User: The target is a pyridoxamine 5'-phosphate oxidase family protein from Actinomycetes, possibly just one domain of it.

Target sequence: MTGARLTELGRDEALKLLGSVELGRIVFTEHALPAIRPVNHIVDDEDVIIRSHTGAALTSSVDTVVAYEADDIDPRTHTGWSVIITGIARKVTDEAAIARYERALQPWVDRSMDQVLRIHAEFVTGFTLTGGPRG

Starting minibinder: GSEESEELLEEIREILDALFSDPESVSPEEVRELMRKLQKRGSLPAQALALYIALAVTKPRALSPFLREVMRKRLEDTFELYEREERR

This is the structural model for those sequences.
Amino acid sequence: MTGARLTELGRDEALKLLGSVELGRIVFTEHALPAIRPVNHIVDDEDVIIRSHTGAALTSSVDTVVAYEADDIDPRTHTGWSVIITGIARKVTDEAAIARYERALQPWVDRSMDQVLRIHAEFVTGFTLTGGPRG
Amino acid sequence: GSEESEELLEEIREILDALFSDPESVSPEEVRELMRKLQKRGSLPAQALALYIALAVTKPRALSPFLREVMRKRLEDTFELYEREERR
């Protein structure tokens, strides 16, 4: 390897990095099987906010413990970071919050019947890799 | 009981070791059954551990050496937290 250093991130720094990208993936259980879906997100305080299409794709995740992962790793230098948060995914029902989040989130697909989910970051684990061989 | 708890802790340890030394020895069915057991325990560390194991085995891209080490550390830390809660 190239002398890079792996460092654990504190909660605040991990959440800040998670909020610096807009693409991640939600990991949940669907009919007793693991499921992983790419989605767009924002971070609002200590909550991850995502938009999902209606239908069965993310319905199984509502009111269950989920994980949410994002990373930004340069494949040439192998530097960057990886963050997972874990918490319960809840449907957002407040109309004003829904409207605000829908304006902030960019859909992957142009769909009309979206849900907004909130995941409070109960567990946060994050790592950064710095100090690669290039000066 | 505590006998069942210790058996599960040993099973998790064995699966984690296999994931990073001999991943082909870990069948998808073994992972699913472990996830069911952890979900039944219900604690947040148990459920987090199940989800991180699922991510480690089902991620669609091969993990780079860096991401493998990140995932190993993450799984070990989460297992330590689960183990601590089970022994309270």
């Amino acid at each position: 390897m190239t002398g890079a250093r792996l460092t654990e991130l504190g909660r605040d720094e991990a959440l800040k990095l998670l909020g610096s990208v807009e693409l991640g993936r939600i990991v949940f259980t669907e009919h007793a099987l693991p499921a992983i879906r790419p989605v767009n997100h924002i971070v609002d305080d200590e909550d991850v906010i995502i938009r999902s299409h209606t239908g069965a794709a993310l319905t199984s995740s509502v009111d269950t413990v989920v994980a949410y992962e994002a990373d930004d790793i340069d494949p040439r230098t192998h530097t960057g970071w990886s963050v997972i948060i874990t918490g319960i995914a809840r449907k957002v029902t407040d109309e004003a919050a829904i409207a605000r989040y829908e304006r902030a989130l960019q859909p992957w697909v142009d769909r009309s019947m979206d849900q907004v989910l909130r995941i409070h970051a109960e567990f946060v684990t994050g790592f950064t890799l710095t100090g690669g061989p290039r000066g | 009981g505590s006998e069942e708890s210790e058996e599960l802790l040993e099973e998790i340890r064995e699966i984690l070791d296999a994931l990073f030394s001999d991943p082909e020895s870990v069948s998808p069915e073994e992972v699913r059954e472990l996830m069911r057991k952890l979900q039944k325990r219900g604690s947040l560390p148990a459920q987090a551990l199940a989800l991180y194991i699922a991510l480690a085995v089902t991620k669609p891209r091969a993990l780079s050496p860096f991401l493998r080490e990140v995932m190993r550390k993450r799984l070990e830390d989460t297992f330590e937290l689960y183990e601590r809660e089970e022994r309270r």

Reply: Every structure here, and every gain, loss or lack of change in binding, is a computational estimate rather than a measurement.

User: Would mutating the binder's aspartate 77 to glutamate weaken or strengthen binding?

Reply: Weaken it, the prediction says. Asp77, in helix 4, lies near the target's like-charged Glu8. Glutamate keeps that charge on a longer side chain and may worsen the repulsion, though the mutant cannot be placed reliably. The starting sequence remains the working design.

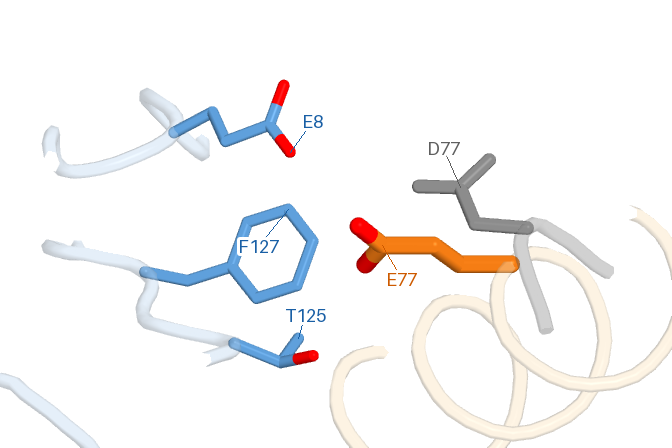
Aspartate 77 to glutamate near the target's Glu8, Thr125 and Phe127, with the old side chain gray, the new one orange and target residues blue. Throughout, dashed lines are the polar contacts of just the one model drawn; the description keeps to bonds found in a majority of the models.

User: What is the expected outcome of proline 23 to leucine with methionine 35 to tyrosine?

Reply: Binding is likely much impaired. The binder's Pro23 is a loop residue with no lasting target contact, while Met35, in helix 2, rests against the target's Pro34. Losing proline could loosen the loop, but no dependable complex emerges and neither mutation can be singled out. Both are dropped.

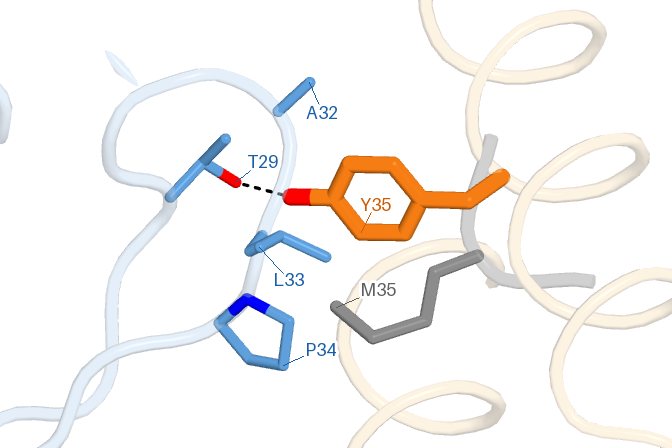
Methionine 35 to tyrosine beside the target's Thr29, Leu33 and Pro34.

User: Do tyrosine 52 to methionine and lysine 73 to proline improve the fit?

Reply: No, predicted binding worsens. Tyr52, in helix 3, touches the target's Ala67 and Ile84 and hydrogen-bonds to its Thr86. Lys73, in helix 4, forms a salt bridge with the target's Glu8 and leans on Phe127. Methionine lacks the hydroxyl and proline tends to break helices, so either could explain the uncertain docking. Neither is kept.

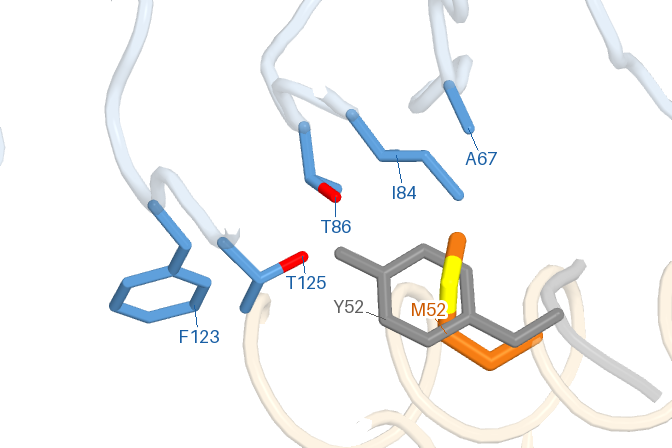
Tyrosine 52 to methionine among the target's Ala67, Ile84 and Thr86.

User: With lysine 73 to methionine alone, does the binder hold on more tightly?

Reply: Seemingly not; its predicted grip loosens, and its position becomes unclear. Methionine could still lie against the target's Phe127, but it removes a positive charge near the target's Glu8 and the binder's own Asp77, perhaps leaving their repulsion less offset. Lysine stays.

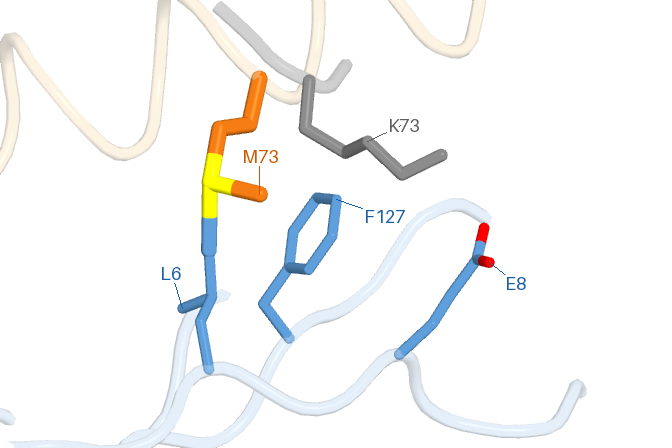
Lysine 73 to methionine near the target's Leu6, Glu8 and Phe127.

User: How do you rate arginine 32 to isoleucine with alanine 54 to aspartate?

Reply: Very harmful to binding, by prediction. Arg32, in helix 2, lies against the target's Leu33, and Ala54, in helix 3, against its Pro34. A carboxylate on that nonpolar surface is a plausible culprit, but the mutations come together and yield no trustworthy arrangement. The pair is set aside.

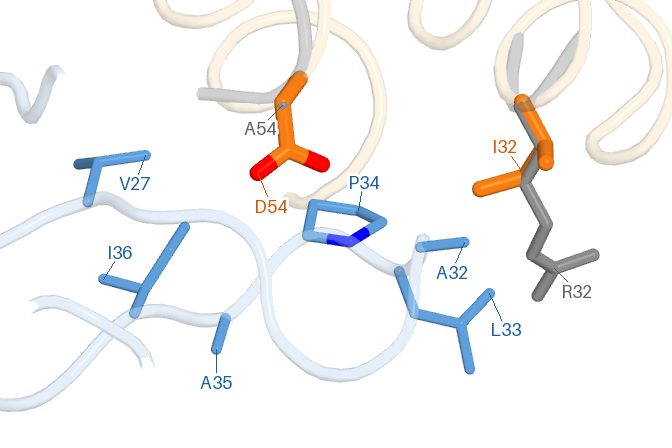
Alanine 54 to aspartate and arginine 32 to isoleucine, overlaid on the earlier pose near the target's Leu33, Pro34 and Ile36.

User: Is complex formation favoured or disfavoured by leucine 51 to methionine?

Reply: Strongly disfavoured, in the model. Leu51, in helix 3, sits on a hydrophobic patch formed by the target's Val27, Phe28, Val65, Val66 and Ala67. The mutant finds no convincing placement. Methionine is also nonpolar, so its slender, flexible shape may be the trouble. It is not adopted.

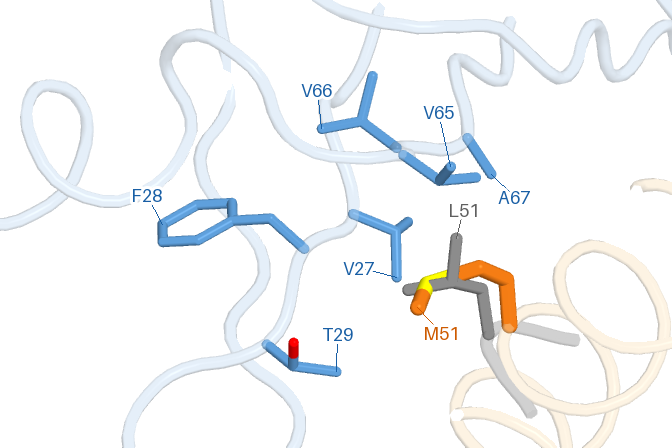
Leucine 51 to methionine over the target's Val27, Phe28, Val65 and Ala67.

User: Would arginine 32 to histidine bind more weakly or more strongly?

Reply: More weakly, as computed. His32 retains arginine's contact with the target's Leu33, and also touches the neighbouring loop residue Ala32 and hydrogen-bonds to its backbone. These added contacts do not explain the decline. Arginine stays.

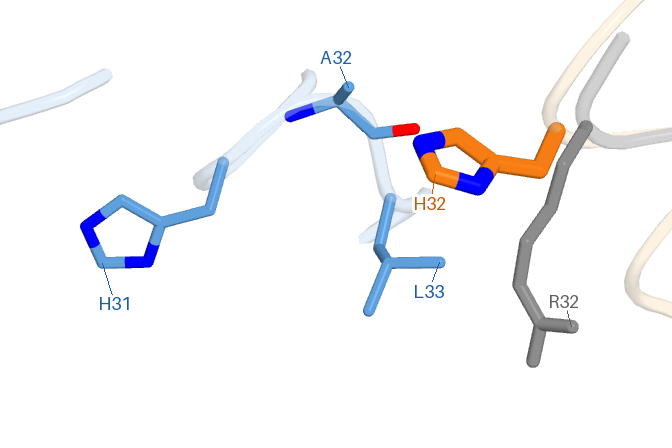
Arginine 32 to histidine beside the target's His31, Ala32 and Leu33.

User: What should I expect from methionine 35 to tyrosine with aspartate 77 to glycine?

Reply: Predicted binding improves, and this becomes the working design. Where Met35 touches only the target's Pro34, Tyr35 spreads across Thr29, Leu33 and Pro34 and hydrogen-bonds to Thr29. Gly77 makes no lasting contact but removes the like charge near the target's Glu8. The binder's Lys73 loses its salt bridge to Glu8, so that pairing appears dispensable here. Either mutation could supply the gain.

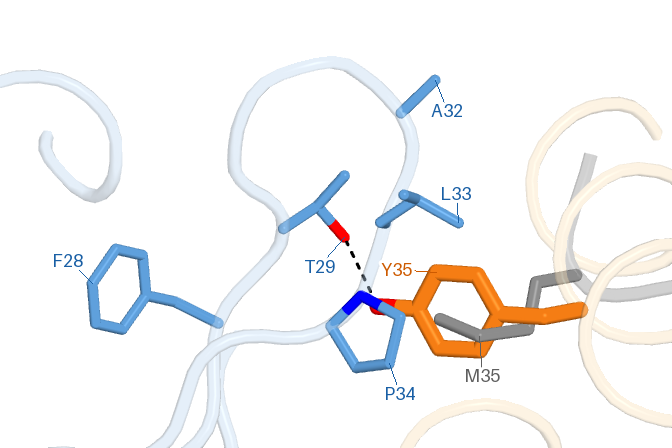
Methionine 35 to tyrosine against the target's Thr29, Ala32, Leu33 and Pro34.

User: Do leucine 51 to phenylalanine and phenylalanine 66 to glutamate improve complementarity?

Reply: No, modelled binding worsens sharply, with no reliable pose. Leu51 covers the target's patch around Val27 and Val65. Phe66, in helix 4, now touches the target's Leu6, Ile73, Gly80, Trp81, Thr128 and Leu129. Enlarging one hydrophobic contact while putting a charge in another may be too much in this design. The pair is discarded.

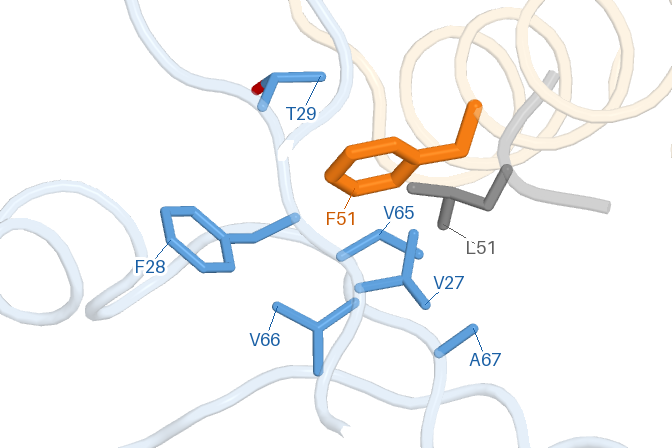
Leucine 51 to phenylalanine near the target's Val27, Phe28, Val65 and Ala67.

User: Does the binder hold on more tightly with leucine 44 to isoleucine and leucine 51 to phenylalanine?

Reply: Seemingly yes, by prediction, and both join the working design. Ile44, in helix 3, keeps leucine's contacts with the target's Val65 and Phe123 but leaves Glu122. Phe51 covers the same patch as Leu51 and also reaches the target's Thr86. Nearby, the binder's Tyr52 switches its hydrogen bond from Thr86 to Thr125 and now touches Thr125 and Phe123, while the binder's Pro45 leaves Phe123. The helix seems to settle differently, with the credit undivided between the mutations.

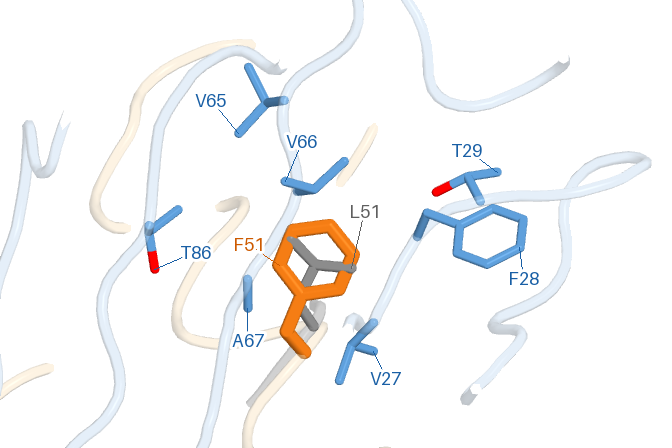
Leucine 51 to phenylalanine against the target's Val27, Phe28, Val65, Ala67 and Thr86.

User: Rate tyrosine 35 to arginine together with isoleucine 44 to arginine.

Reply: Most likely very harmful; the predicted complex is too uncertain to interpret. Tyr35 hydrogen-bonds to the target's Thr29 and covers Leu33 and Pro34, while Ile44 lies on the target's Val65 and Phe123. Long, charged side chains probably suit these largely nonpolar surfaces poorly. Neither is carried forward.

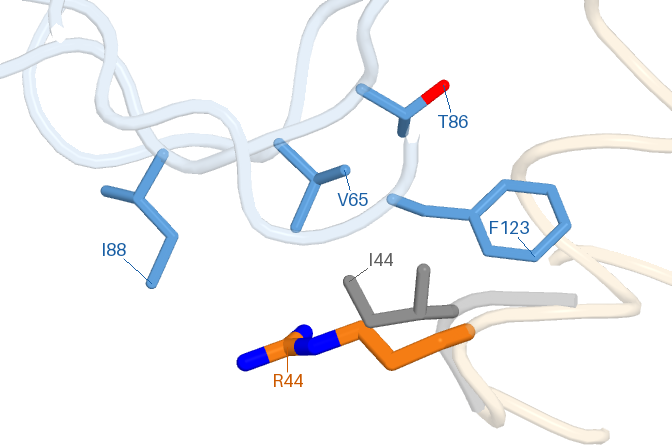
Isoleucine 44 to arginine, overlaid on the earlier pose near the target's Val65, Thr86 and Phe123.

User: Does arginine 36 to glutamine favour or disfavour the complex?

Reply: It is predicted to favour it, so Gln36 enters the working design. Arg36, in helix 2, only grazes the target's Ala32 and Leu33. Glutamine rests on Ala32 and hydrogen-bonds to its backbone, suggesting that a shorter, neutral amide suits this loop. Contacts also shift in helix 4: Phe66 trades the target's Leu6, Gly80 and Trp81 for His78, and Val70 picks up Leu6.

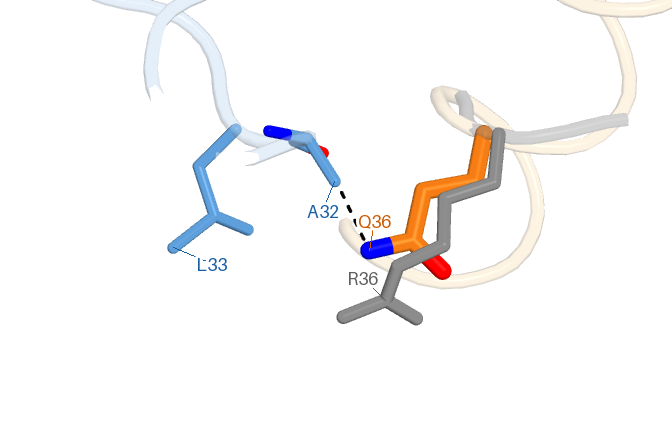
Arginine 36 to glutamine beside the target's Ala32 and Leu33.

User: Would tyrosine 35 to tryptophan with leucine 55 to tryptophan bind more weakly or more strongly?

Reply: Far more weakly, the model suggests, without settling on a pose. Tryptophan would remove the hydroxyl of Tyr35, which hydrogen-bonds to the target's Thr29. Leu55, in helix 3, fits against the target's Val27 and Glu69. Either bulky ring might crowd the interface, and both are left out.

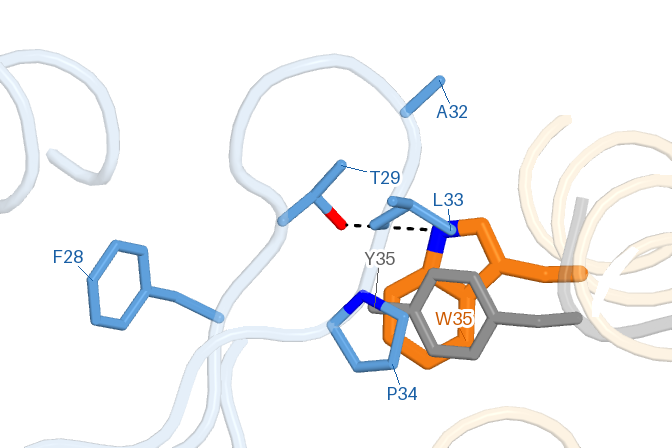
Tyrosine 35 to tryptophan near the target's Thr29, Leu33 and Pro34.

User: What is the forecast for glutamine 36 to valine with phenylalanine 51 to threonine?

Reply: Expected binding is severely impaired, and the docking is unresolved. Valine's side chain cannot replace Gln36's hydrogen bond to the target's Ala32. Small, polar threonine would probably leave much of the hydrophobic patch under Phe51 uncovered. Their separate costs are unknown, and the working design stands.

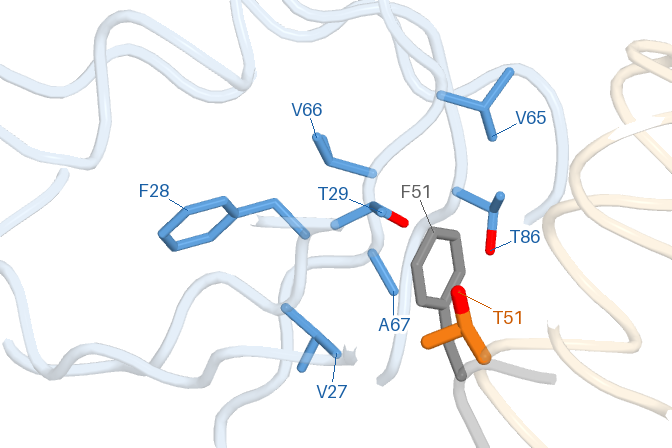
Phenylalanine 51 to threonine over the target's Val27, Phe28, Val65 and Thr86.

User: Does tyrosine 52 to methionine, on its own, improve the fit?

Reply: No, predicted binding worsens greatly. Tyr52 touches the target's Ile84, Phe123 and Thr125 and hydrogen-bonds to Thr125; Met52 keeps only Ile84. Elsewhere, the binder's Gln36 loses its hydrogen bond, its Phe51 leaves the target's Thr86, and its Leu67 leaves the target's Ile73. Tyrosine's ring and hydroxyl seem to steady the wider interface, so it stays.

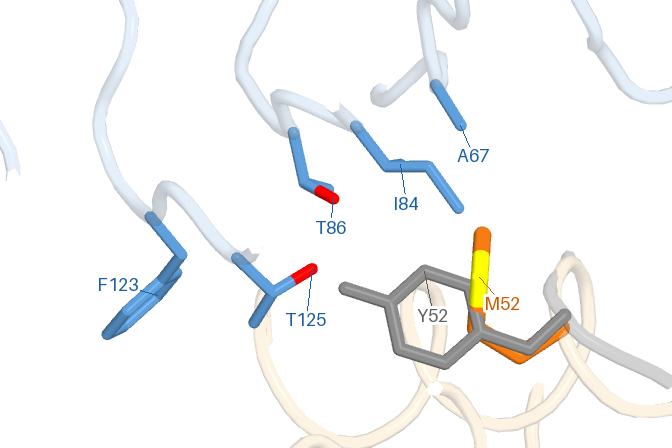
Tyrosine 52 to methionine among the target's Ile84, Phe123 and Thr125.

User: Does isoleucine 44 to leucine with alanine 48 to glutamate tighten the grip?

Reply: Seemingly not; the modelled grip loosens drastically and no clear complex results. Leucine restores the starting residue beside the target's Val65 and Phe123. Ala48, in helix 3, nestles against the target's Thr86 and Phe123, probably leaving little room for a larger, charged group. Glutamate is the likelier cause, though it is not tested alone. Both are dropped.

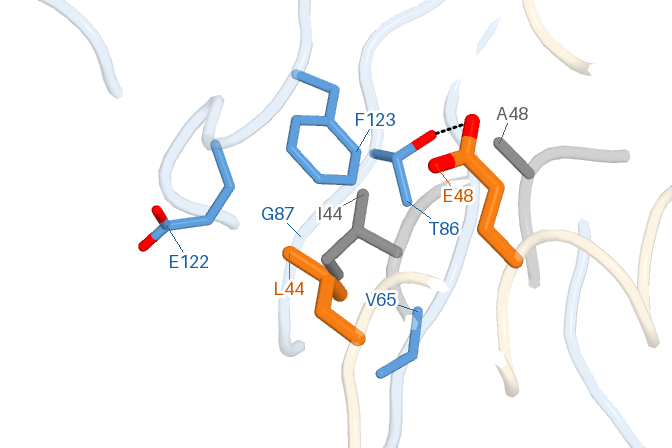
Isoleucine 44 to leucine and alanine 48 to glutamate near the target's Val65, Thr86 and Phe123.

User: How does phenylalanine 66 to glutamate rate by itself?

Reply: Beneficial, as predicted, and it joins the working design. Phe66 now touches the target's His78 and Leu129; Glu66 keeps both contacts and adds a hydrogen bond to His78. This mutation and Phe51 fare badly when introduced together earlier, when Phe66 lies in a broader, more hydrophobic site. The shift toward His78 may be what lets glutamate fit.

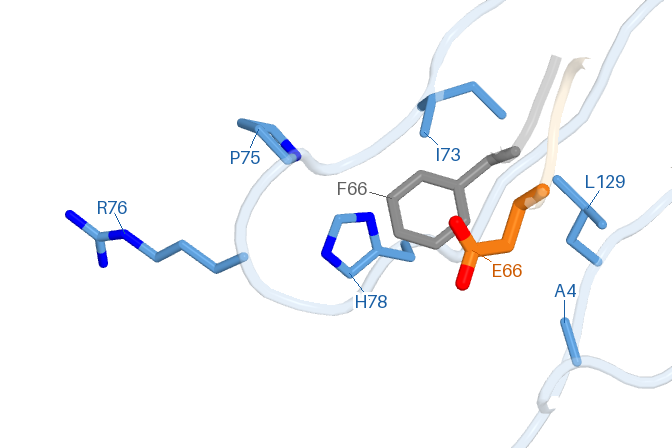
Phenylalanine 66 to glutamate beside the target's His78 and Leu129.

User: Is the complex favoured or disfavoured by arginine 74 to phenylalanine?

Reply: Heavily disfavoured, computationally, with no credible placement. Arg74, in helix 4, hydrogen-bonds to both the backbone and side chains of the target's Ser82 and Thr125, while lying against Ile84, Thr125 and Phe127. Phenylalanine offers nonpolar surface but cannot reproduce those bonds, which probably explains the loss. Arginine is retained.

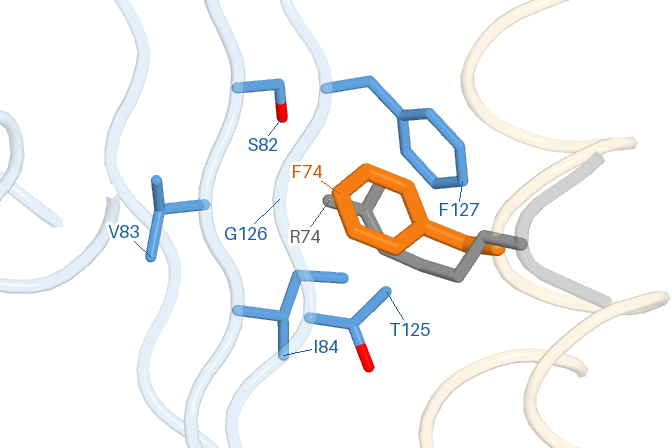
Arginine 74 to phenylalanine near the target's Ser82, Ile84, Thr125 and Phe127.

User: Would glutamate 6 to arginine with tyrosine 82 to leucine bind more weakly or more strongly?

Reply: Much more weakly, by prediction, and the pose is uncertain. Neither the binder's Glu6, in helix 1, nor its Tyr82, in helix 4, touches the target consistently, so contacts offer no explanation. An effect on the binder's own fold is possible. Neither mutation is kept.

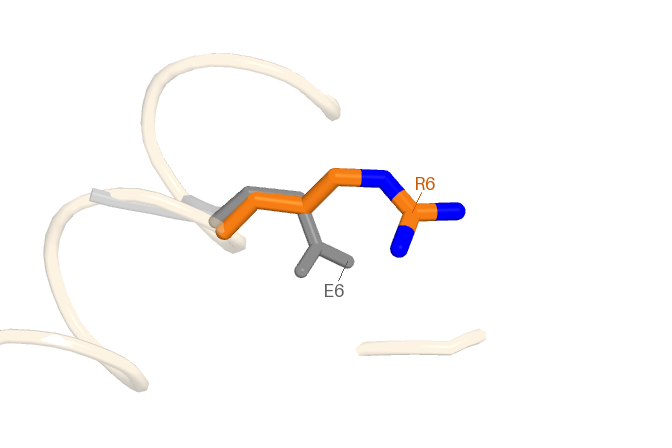
Glutamate 6 to arginine, overlaid on the earlier pose, with no target residue close enough to draw.

User: Which design comes out best overall?

Reply: The one carrying Tyr35, Gln36, Ile44, Phe51, Glu66 and Gly77. Its predicted binding is far better than the starting design's, and its interface is modelled with confidence.

Final sequence: GSEESEELLEEIREILDALFSDPESVSPEEVRELYQKLQKRGSIPAQALAFYIALAVTKPRALSPELREVMRKRLEGTFELYEREERR

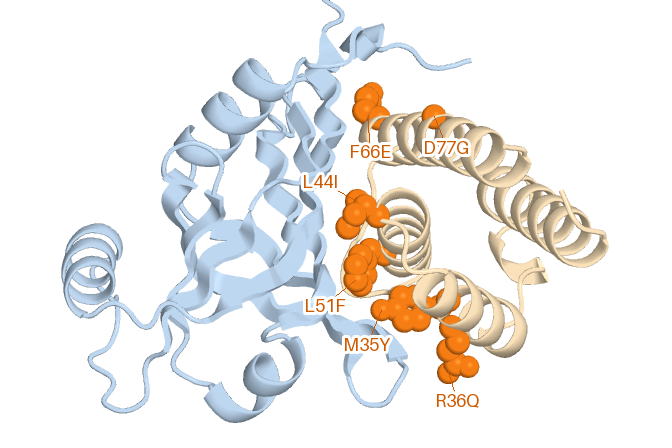
The whole final complex, with the target pale blue, the binder pale orange and side chains that differ from the start as orange spheres.

User: What does this target want from a binder?

Reply: The predictions favour hydrophobic cover for its strands, secured by well-placed hydrogen bonds. In the binder's helix 3, that means a large nonpolar Phe51 over the target's Val27 and Val65 patch, a branched Ile44 and small Ala48 against Phe123, a small Ala54 against Pro34, and Tyr52 with its hydroxyl toward Thr125.

In helix 2, they favour Tyr35 bonding to the target's Thr29 and Gln36 bonding to the Ala32 backbone. In helix 4, they favour Arg74 bonding to the target's Ser82 and Thr125, Val70 and Lys73 against Phe127, no acid at position 77, and Glu66 once it faces the target's His78.

They argue against methionine at binder positions 51, 52 or 73, histidine at 32 and phenylalanine at 74. More tentatively, since these come only from paired mutations, they disfavour charges at 35, 44, 48 or 54, tryptophan at 35 or 55, and a small polar residue at 51.